Sequence changes in a nanobody against a cyclic nucleotide-binding domain-containing protein

Target, from an Acetobacter malorum cyclic nucleotide-binding domain-containing protein: MFSALRLFDGVSKREKRVLLSSVKKTMFAPGVILFKKNDKPKNLWIVFDGIIHLRSPHPEKKENITVMSMITGDFLLPAAVVTRQPYLLEAYCASAATMLQIDANIIDVLCSLHSSFAAEAQ

Starting nanobody: QVQLVESGGGLVQAGGSLRLSCAASGSTFSMDIAGWYRQAPGKQRDFLAVIDTNDDTDYADSVKGRFTISRDNAKNTAYLQMNSLKVEDTAVYYCAAISFRPYFSQYWGQGTQVTVSS

Folding the sequences together gives this model.
Amino acid sequence: MFSALRLFDGVSKREKRVLLSSVKKTMFAPGVILFKKNDKPKNLWIVFDGIIHLRSPHPEKKENITVMSMITGDFLLPAAVVTRQPYLLEAYCASAATMLQIDANIIDVLCSLHSSFAAEAQ
Amino acid sequence: QVQLVESGGGLVQAGGSLRLSCAASGSTFSMDIAGWYRQAPGKQRDFLAVIDTNDDTDYADSVKGRFTISRDNAKNTAYLQMNSLKVEDTAVYYCAAISFRPYFSQYWGQGTQVTVSS
């Protein structure tokens, strides 16, 4: 459903320059928490390689419940980034991971230029 | 595994020309957005040019009119034609690409040295 082709299709050449310049690729060790529940989004995260668990606290145990396992190509809670809402889940590196990240401010600019882009992310 | 490999760098006299190539490997990778950057020693990496699959281009003001980005989809290759080279164009030149298929991905090449002598 949510895909890069639909998300970025139709952006202008200036927006493509911004996008190309803004993508960072960062490696993370297993066990790193990319963001916690209730954090304000700072980045749009895309899995390049590795496994990310989207987790929530267990209501009765001292453990987290893995709600989703995210792999190559997956976006981490992109609706929260587009709507500027706090994350409802934390993102945990279940393996060594390479992540693509785009500053959330860049995503705000893209959303302000393309109403279909904002609607697709929701 | 996708790799971007730059070639065509080297030593050239001021006023001369060079053509850089950036070849992408991998049968499923497409260069939906391709671009060129450069980095001189001790400086930040600077944007030079970008091209998309429709051959729409954009350039940094510092190279507009002297540099031309192009692509060959059949060879999955992007090019940077650099004319009227100046000593201040001396840098390591990097290509970068974004593919939307099959997944969103981004790659950088390892760089090729361009040295412009006076």
């Amino acid at each position: 459903m949510f895909s890069a082709l639909r998300l970025f299709d139709g952006v202008s050449k200036r927006e493509k320059r911004v996008l190309l310049s803004s993508v960072k690729k960062t490696m993370f060790a297993p066990g790193v928490i990319l963001f916690k529940k209730n954090d304000k989004p700072k980045n749009l995260w895309i899995v390049f390689d590795g496994i990310i668990h989207l987790r929530s606290p267990h209501p009765e145990k001292k453990e987290n419940i893995t709600v989703m396992s995210m792999i190559t190509g997956d976006f981490l809670l992109p609706a929260a980034v587009v709507t500027r809402q706090p994350y409802l889940l934390e993102a945990y590196c279940a393996s060594a991971a390479t992540m693509l990240q785009i500053d959330a401010n860049i995503i705000d600019v893209l959303c302000s230029l393309h109403s279909s882009f904002a609607a697709e992310a929701q | 595994q996708v790799q971007l490999v730059e070639s065509g760098g080297g030593l050239v006299q001021a006023g001369g020309s060079l053509r850089l190539s950036c070849a992408a490997s991998g049968s499923t990778f497409s260069m939906d957005i391709a671009g060129w950057y450069r980095q001189a020693p001790g400086k930040q990496r600077d944007f030079l040019a970008v091209i998309d699959t429709n051959d729409d281009t954009d350039y940094a003001d510092s190279v507009k009119g002297r540099f031309t980005i192009s692509r060959d989809n059949a060879k999955n290759t992007a090019y940077l034609q650099m004319n009227s080279l100046k000593v201040e164009d001396t840098a390591v030149y990097y290509c970068a690409a974004i593919s939307f298929r099959p997944y969103f991905s981004q790659y950088w090449g390892q760089g090729t040295q361009v040295t412009v002598s006076s």

The site on the target includes a helical stretch carrying positively charged Lys13, Lys16 and Arg17, followed by Leu19, Leu20 and Ser21. It extends over a hydrophobic surface that includes Ala4, Leu5, Phe8, Val23, Ile46, Phe48 and Leu100. Residues are numbered sequentially along each chain, without an antibody scheme.

All structures here are computed, and each change's effect is inferred from them rather than measured. Every step is compared with the baseline, the best design so far.

Does the Ile33Leu variant still hold onto the target as well as before? Yes, and it is predicted to hold on even better. In CDR1, Ile33 touches target Lys16 and Leu20, whereas leucine keeps only Lys16. Elsewhere, binder Val50 reaches Leu20 as binder Ala96 leaves it, and the backbone of binder Tyr59 gains a hydrogen bond to target Arg17. The benefit may come from this resettling, and Leu33 enters the baseline.

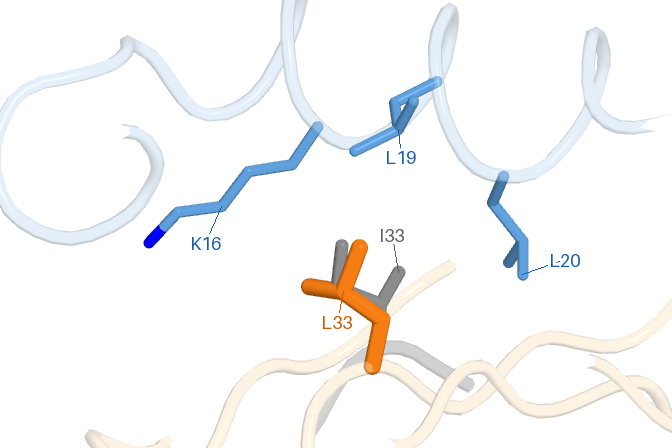
Ile33Leu, with the old side chain in gray, the new one in orange, and target Lys16, Leu19 and Leu20 in blue. Only one of the repeated predictions is pictured each time, with dashes for its possible hydrogen bonds; some don't hold up in repeat predictions, and the text doesn't count them.

Do Ile98Tyr and Ser105Ile together render the binder less effective at binding the target? Yes, far less effective in the prediction. In the baseline's CDR3, Ile98 rests against target Leu19 and Leu20, and Ser105 against target Phe48. The variant cannot be placed reliably on the target. Tyrosine may be too bulky beside the leucines, but either change could be responsible, and both are dropped.

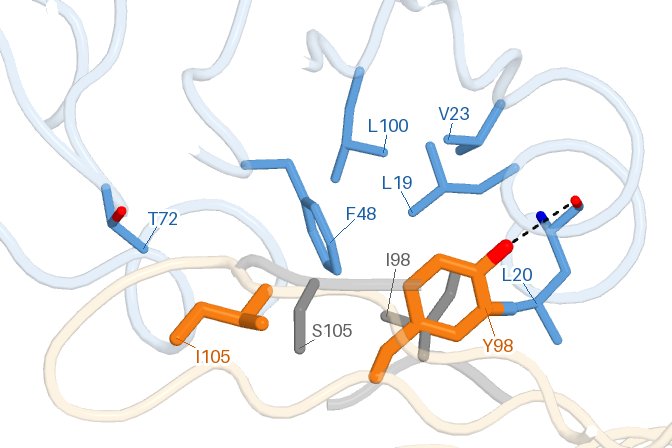
Ile98Tyr and Ser105Ile, with target residues including Leu19, Leu20 and Phe48.

With Arg101Ser, is binding to the target tightened or loosened? Neither, going by the prediction. Arg101 in CDR3 leans on target Leu5, while the shorter serine finds no lasting partner. That contact appears dispensable, though without a gain the baseline keeps arginine.

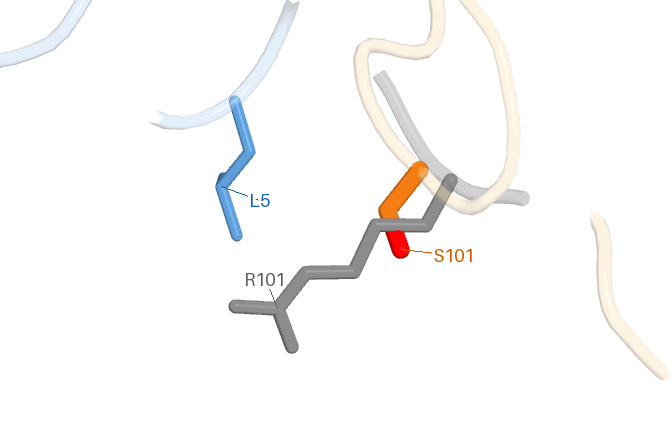
Arg101Ser, with target Leu5.

Is the Phe104Thr variant a stronger binder than the baseline? No, it is predicted to be much weaker. Phe104 in CDR3 sets its ring among target Ala4, Phe8, Val23, Ile46 and Leu100, and with threonine no convincing complex emerges. A small, partly polar side chain probably cannot cover this hydrophobic patch, so Phe104 stays.

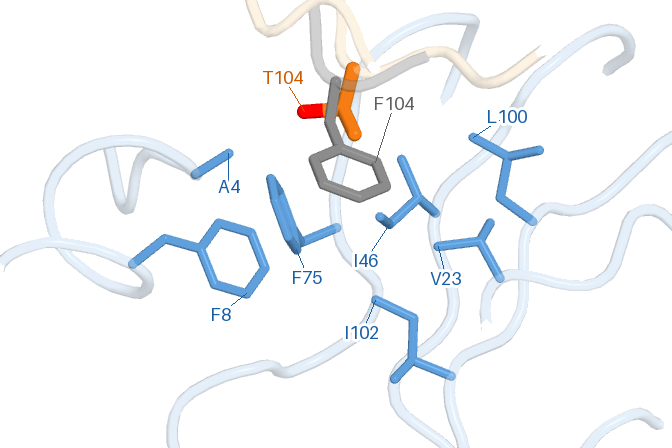
Phe104Thr, with target residues including Ala4, Phe8, Val23, Ile46 and Leu100.

Do Thr57Gln and Asp58Tyr make this binder stickier to the target? No, it is expected to be far less sticky. In CDR2, Thr57 only grazes target Lys13, while Asp58 forms a salt bridge with target Arg17. The variant's position on the target is uncertain. Losing the negative charge is a plausible cause, although the two effects cannot be separated, and neither change is kept.

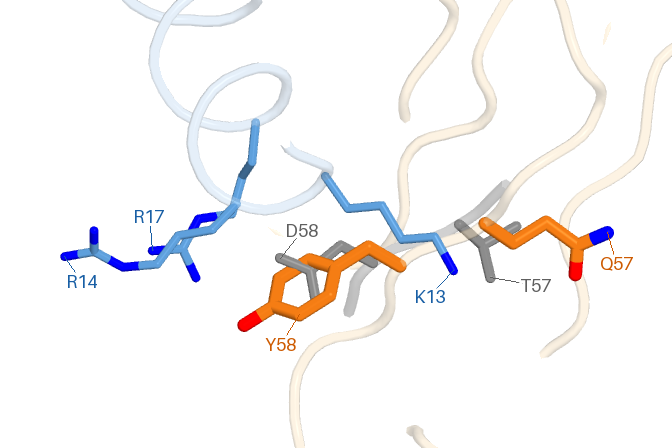
Thr57Gln and Asp58Tyr, with target Lys13, Arg14 and Arg17.

Should Leu33Ile and Gln106Phe go into the affinity-maturation round? Yes; the pair is predicted to boost binding. Restored Ile33 regains target Leu20, which binder Val50 gives up. In CDR3, Gln106 touches target Val23 and hydrogen bonds to its backbone. Phenylalanine loses that bond but spans target Leu20, Val23 and Leu100, while keeping a backbone hydrogen bond to target Lys25.

Both changes enter the baseline, which now differs from the start only by Gln106Phe. That change therefore accounts for the gain over the start, probably because the ring covers more hydrophobic surface.

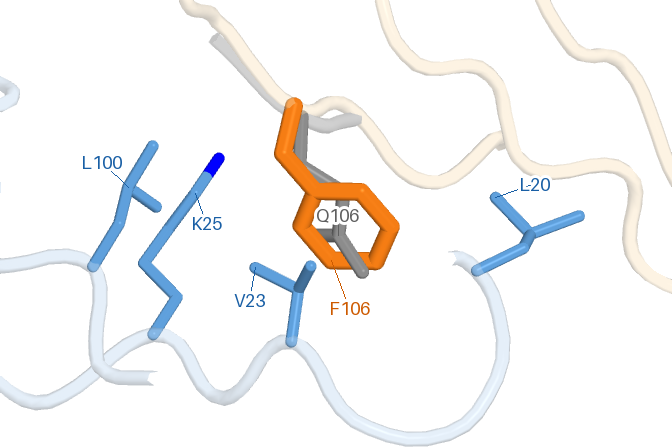
Gln106Phe, with target Leu20, Val23, Lys25 and Leu100.

Does the Gly35Leu variant still hold onto the target as well as before? No, its predicted hold is far poorer. Gly35, in CDR1, lies just within reach of target Leu20, and the leucine variant has no dependable fit. Glycine has no side chain, so adding one may crowd this spot or disturb the nanobody's own shape. The change is discarded.

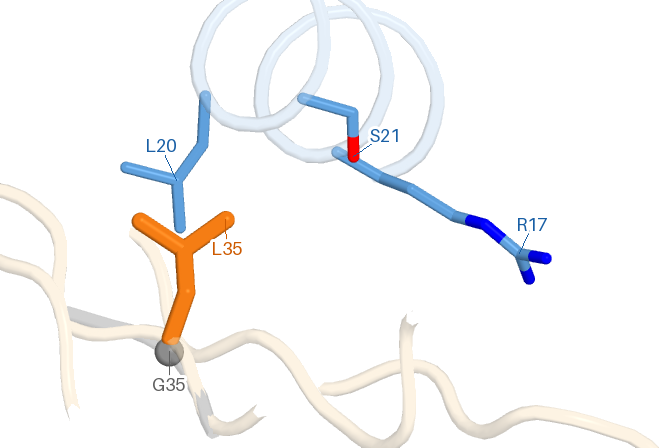
Gly35Leu, with the variant laid onto the earlier design's pose beside target Arg17, Leu20 and Ser21.

Do Ile33Met and Tyr107Val render the binder less effective at binding the target? Yes, much less effective, as modelled. Met33 keeps target Lys16 but loses Leu20, and in CDR3 valine gives up the contact that Tyr107 makes with target Phe48. Binder Gln1 picks up Phe48, while binder Tyr59 loses its bond to target Arg17. Since Leu33 also loses Leu20 without harm, suspicion falls on the missing tyrosine ring, but this step cannot settle it. The baseline is unchanged.

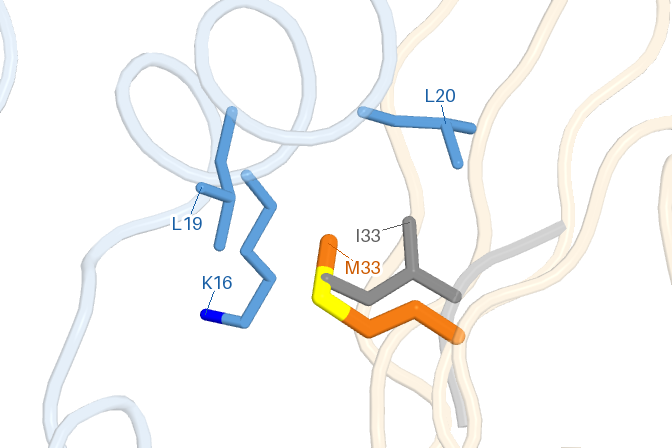
Ile33Met, with target Lys16, Leu19 and Leu20.

With Gly35Ser, is binding to the target tightened or loosened? Greatly loosened, by the look of the prediction. Where glycine skims target Leu20, even small, polar serine leaves the binder without a clear placement. This suggests that there is almost no spare room, or that the backbone needs glycine's flexibility. Gly35 remains.

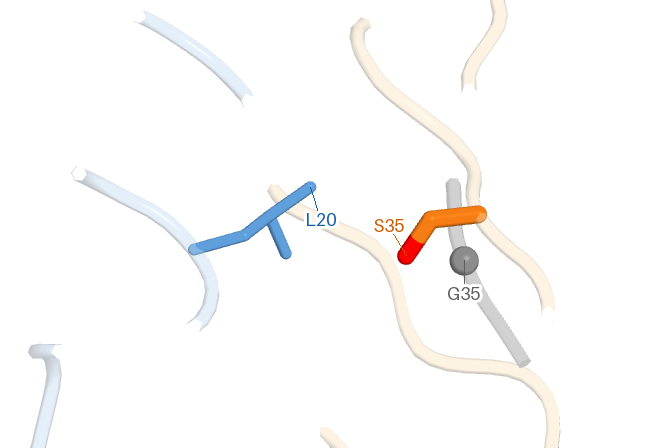
Gly35Ser, with target Leu20.

Is the Val50Ile variant a stronger binder than the baseline? No, it is computed to be weaker. Val50 in CDR2 touches target Arg17, and isoleucine adds target Lys16 and Leu20. However, binder Tyr59 loses its hydrogen bond to Arg17, and binder Phe104 loses target Val23. The extra bulk may nudge the binder away from more useful contacts, so valine stays.

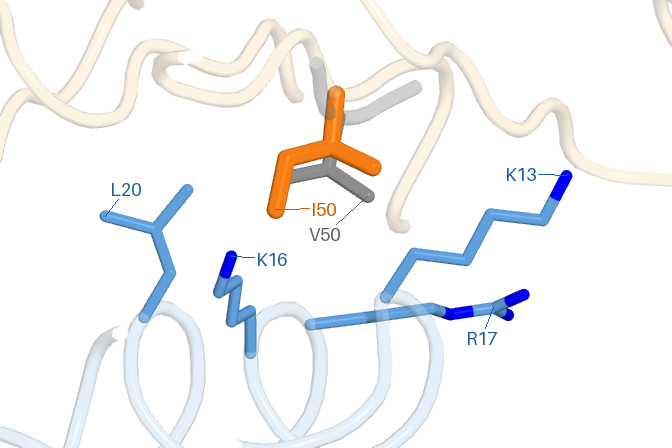
Val50Ile, with target Lys13, Lys16, Arg17 and Leu20.

Does Phe106Met make this binder stickier to the target? No, less sticky according to the prediction. Methionine retains target Leu20 and Val23 but loses target Leu100 and the backbone hydrogen bond to Lys25. Being hydrophobic seems insufficient here: of the residues tried, only phenylalanine reaches Leu100, and it is retained.

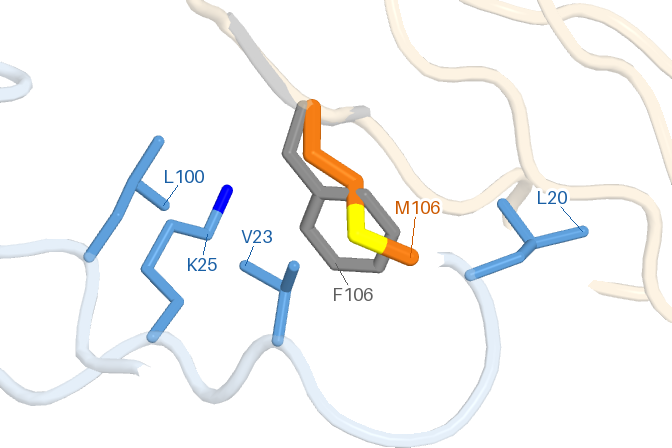
Phe106Met, with target Leu20, Val23, Lys25 and Leu100.

Should Ile33Tyr and Asp52Trp go into the affinity-maturation round? No; they are predicted to undermine binding severely. Binder Ile33 and Asp52 both lie against target Lys16, with the CDR2 aspartate forming a salt bridge. The variant yields no trustworthy arrangement. Two large rings may crowd the lysine while depriving it of its charge partner, though neither change can be blamed alone.

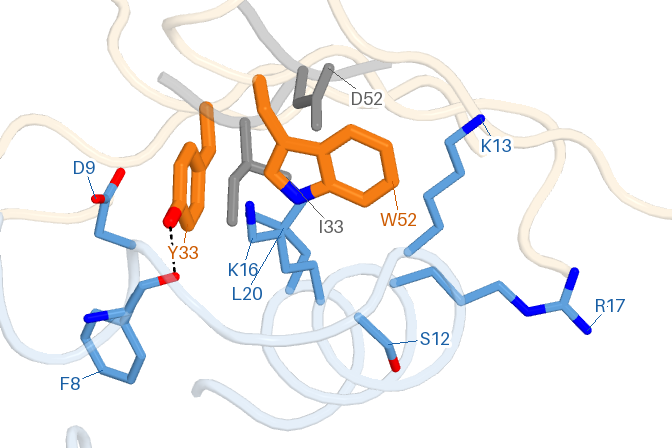
Ile33Tyr and Asp52Trp, with target residues including Lys13, Lys16, Arg17 and Leu20.

Does the Gly35His variant still hold onto the target as well as before? No, it is expected to hold on far less well. With histidine replacing the glycine next to target Leu20, the complex is again poorly defined, and the change is dropped. Leucine, serine and histidine differ widely, so the trouble is probably having a side chain here at all.

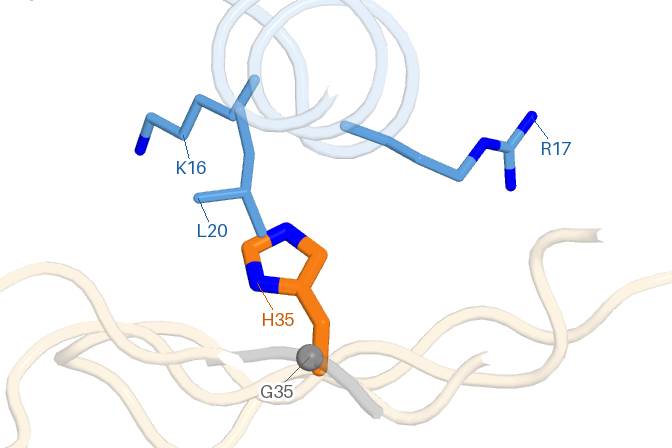
Gly35His, with target Lys16, Arg17 and Leu20.

Does Phe100Met render the binder less effective at binding the target? No; it is predicted to be about equally effective. At this CDR3 position both residues nestle against target Leu5 and Phe8, suggesting that a sizeable hydrophobic side chain serves with or without a ring. The baseline keeps Phe100.

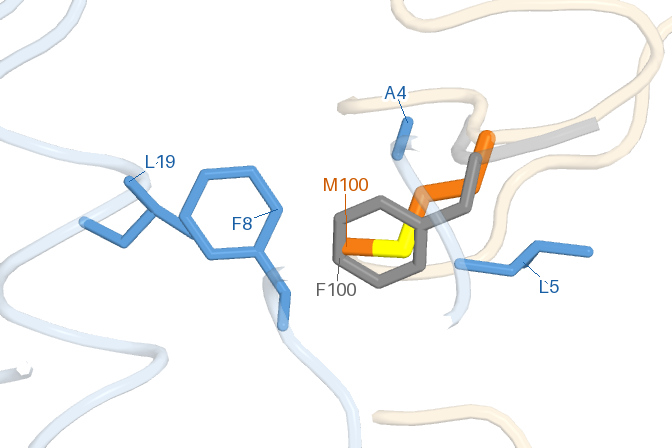
Phe100Met, with target Ala4, Leu5, Phe8 and Leu19.

With Asp55Ser, is binding to the target tightened or loosened? Tightened, by the look of the prediction. Neither aspartate nor serine at this CDR2 position stays in touch with the target, so the contacts do not explain the gain. Ser55 joins the baseline.

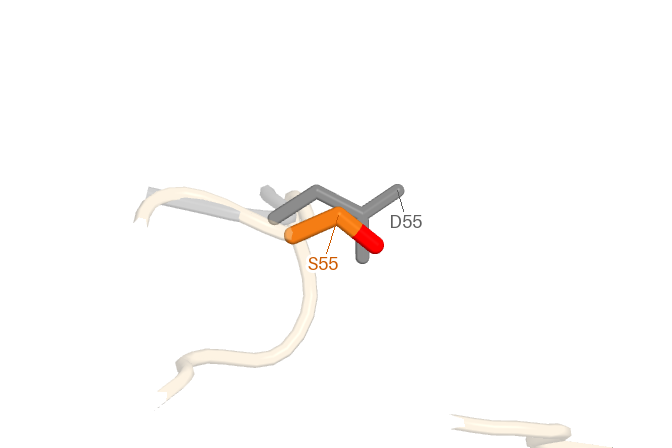
Asp55Ser, with no target residue close enough to be drawn.

Is the variant with Ile33Leu and Arg101Ser a stronger binder than the baseline? No, its predicted binding is about equivalent. As before, Leu33 keeps target Lys16 and cedes Leu20 to binder Val50, while Ser101 loses target Leu5. Leucine's earlier advantage does not reappear, perhaps because it depends on the rest of the sequence. Neither change is carried forward.

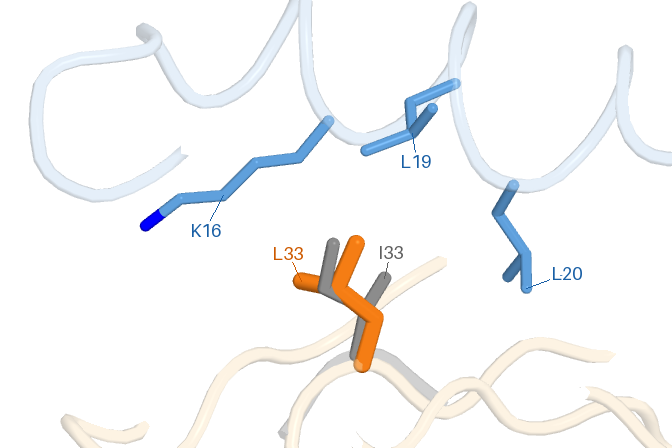
Ile33Leu, with target Lys16, Leu19 and Leu20.

The best design overall carries Asp55Ser and Gln106Phe and is predicted to bind far better than the starting nanobody: QVQLVESGGGLVQAGGSLRLSCAASGSTFSMDIAGWYRQAPGKQRDFLAVIDTNSDTDYADSVKGRFTISRDNAKNTAYLQMNSLKVEDTAVYYCAAISFRPYFSFYWGQGTQVTVSS

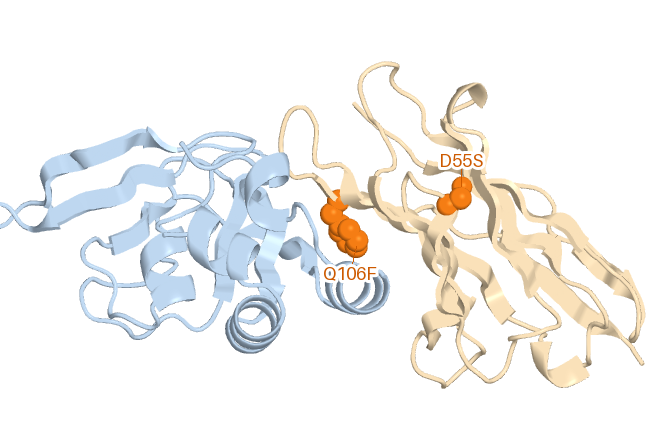
The whole final complex, with the target in pale blue, the binder in pale orange, and the side chains that differ from the start as orange spheres.

Against this target, the predictions favor a binder whose CDR3 covers the hydrophobic surface with large side chains. Binder Phe104 and Phe106 are the clearest cases, both meeting target Val23 and Leu100. Binder position 100 accepts phenylalanine or methionine, and 101 accepts arginine or serine. Keeping binder Ile98 on target Leu19 and Leu20, and binder Tyr107 on target Phe48, also looks prudent, though the evidence comes from paired changes.

Along the charged helix, the favored designs keep binder Asp52 opposite target Lys16 and binder Asp58 opposite target Arg17, again tested only in pairs. The binder fares best with isoleucine or leucine at 33, glycine at 35, valine at 50 and, for unexplained reasons, serine at 55. Its framework residues Tyr37 and Phe47 also meet the helix but are untested. The predictions argue against adding a side chain at 35, enlarging 50, replacing the rings at 104 and 106, or combinations that trade the salt-bridging aspartates for bulky aromatics.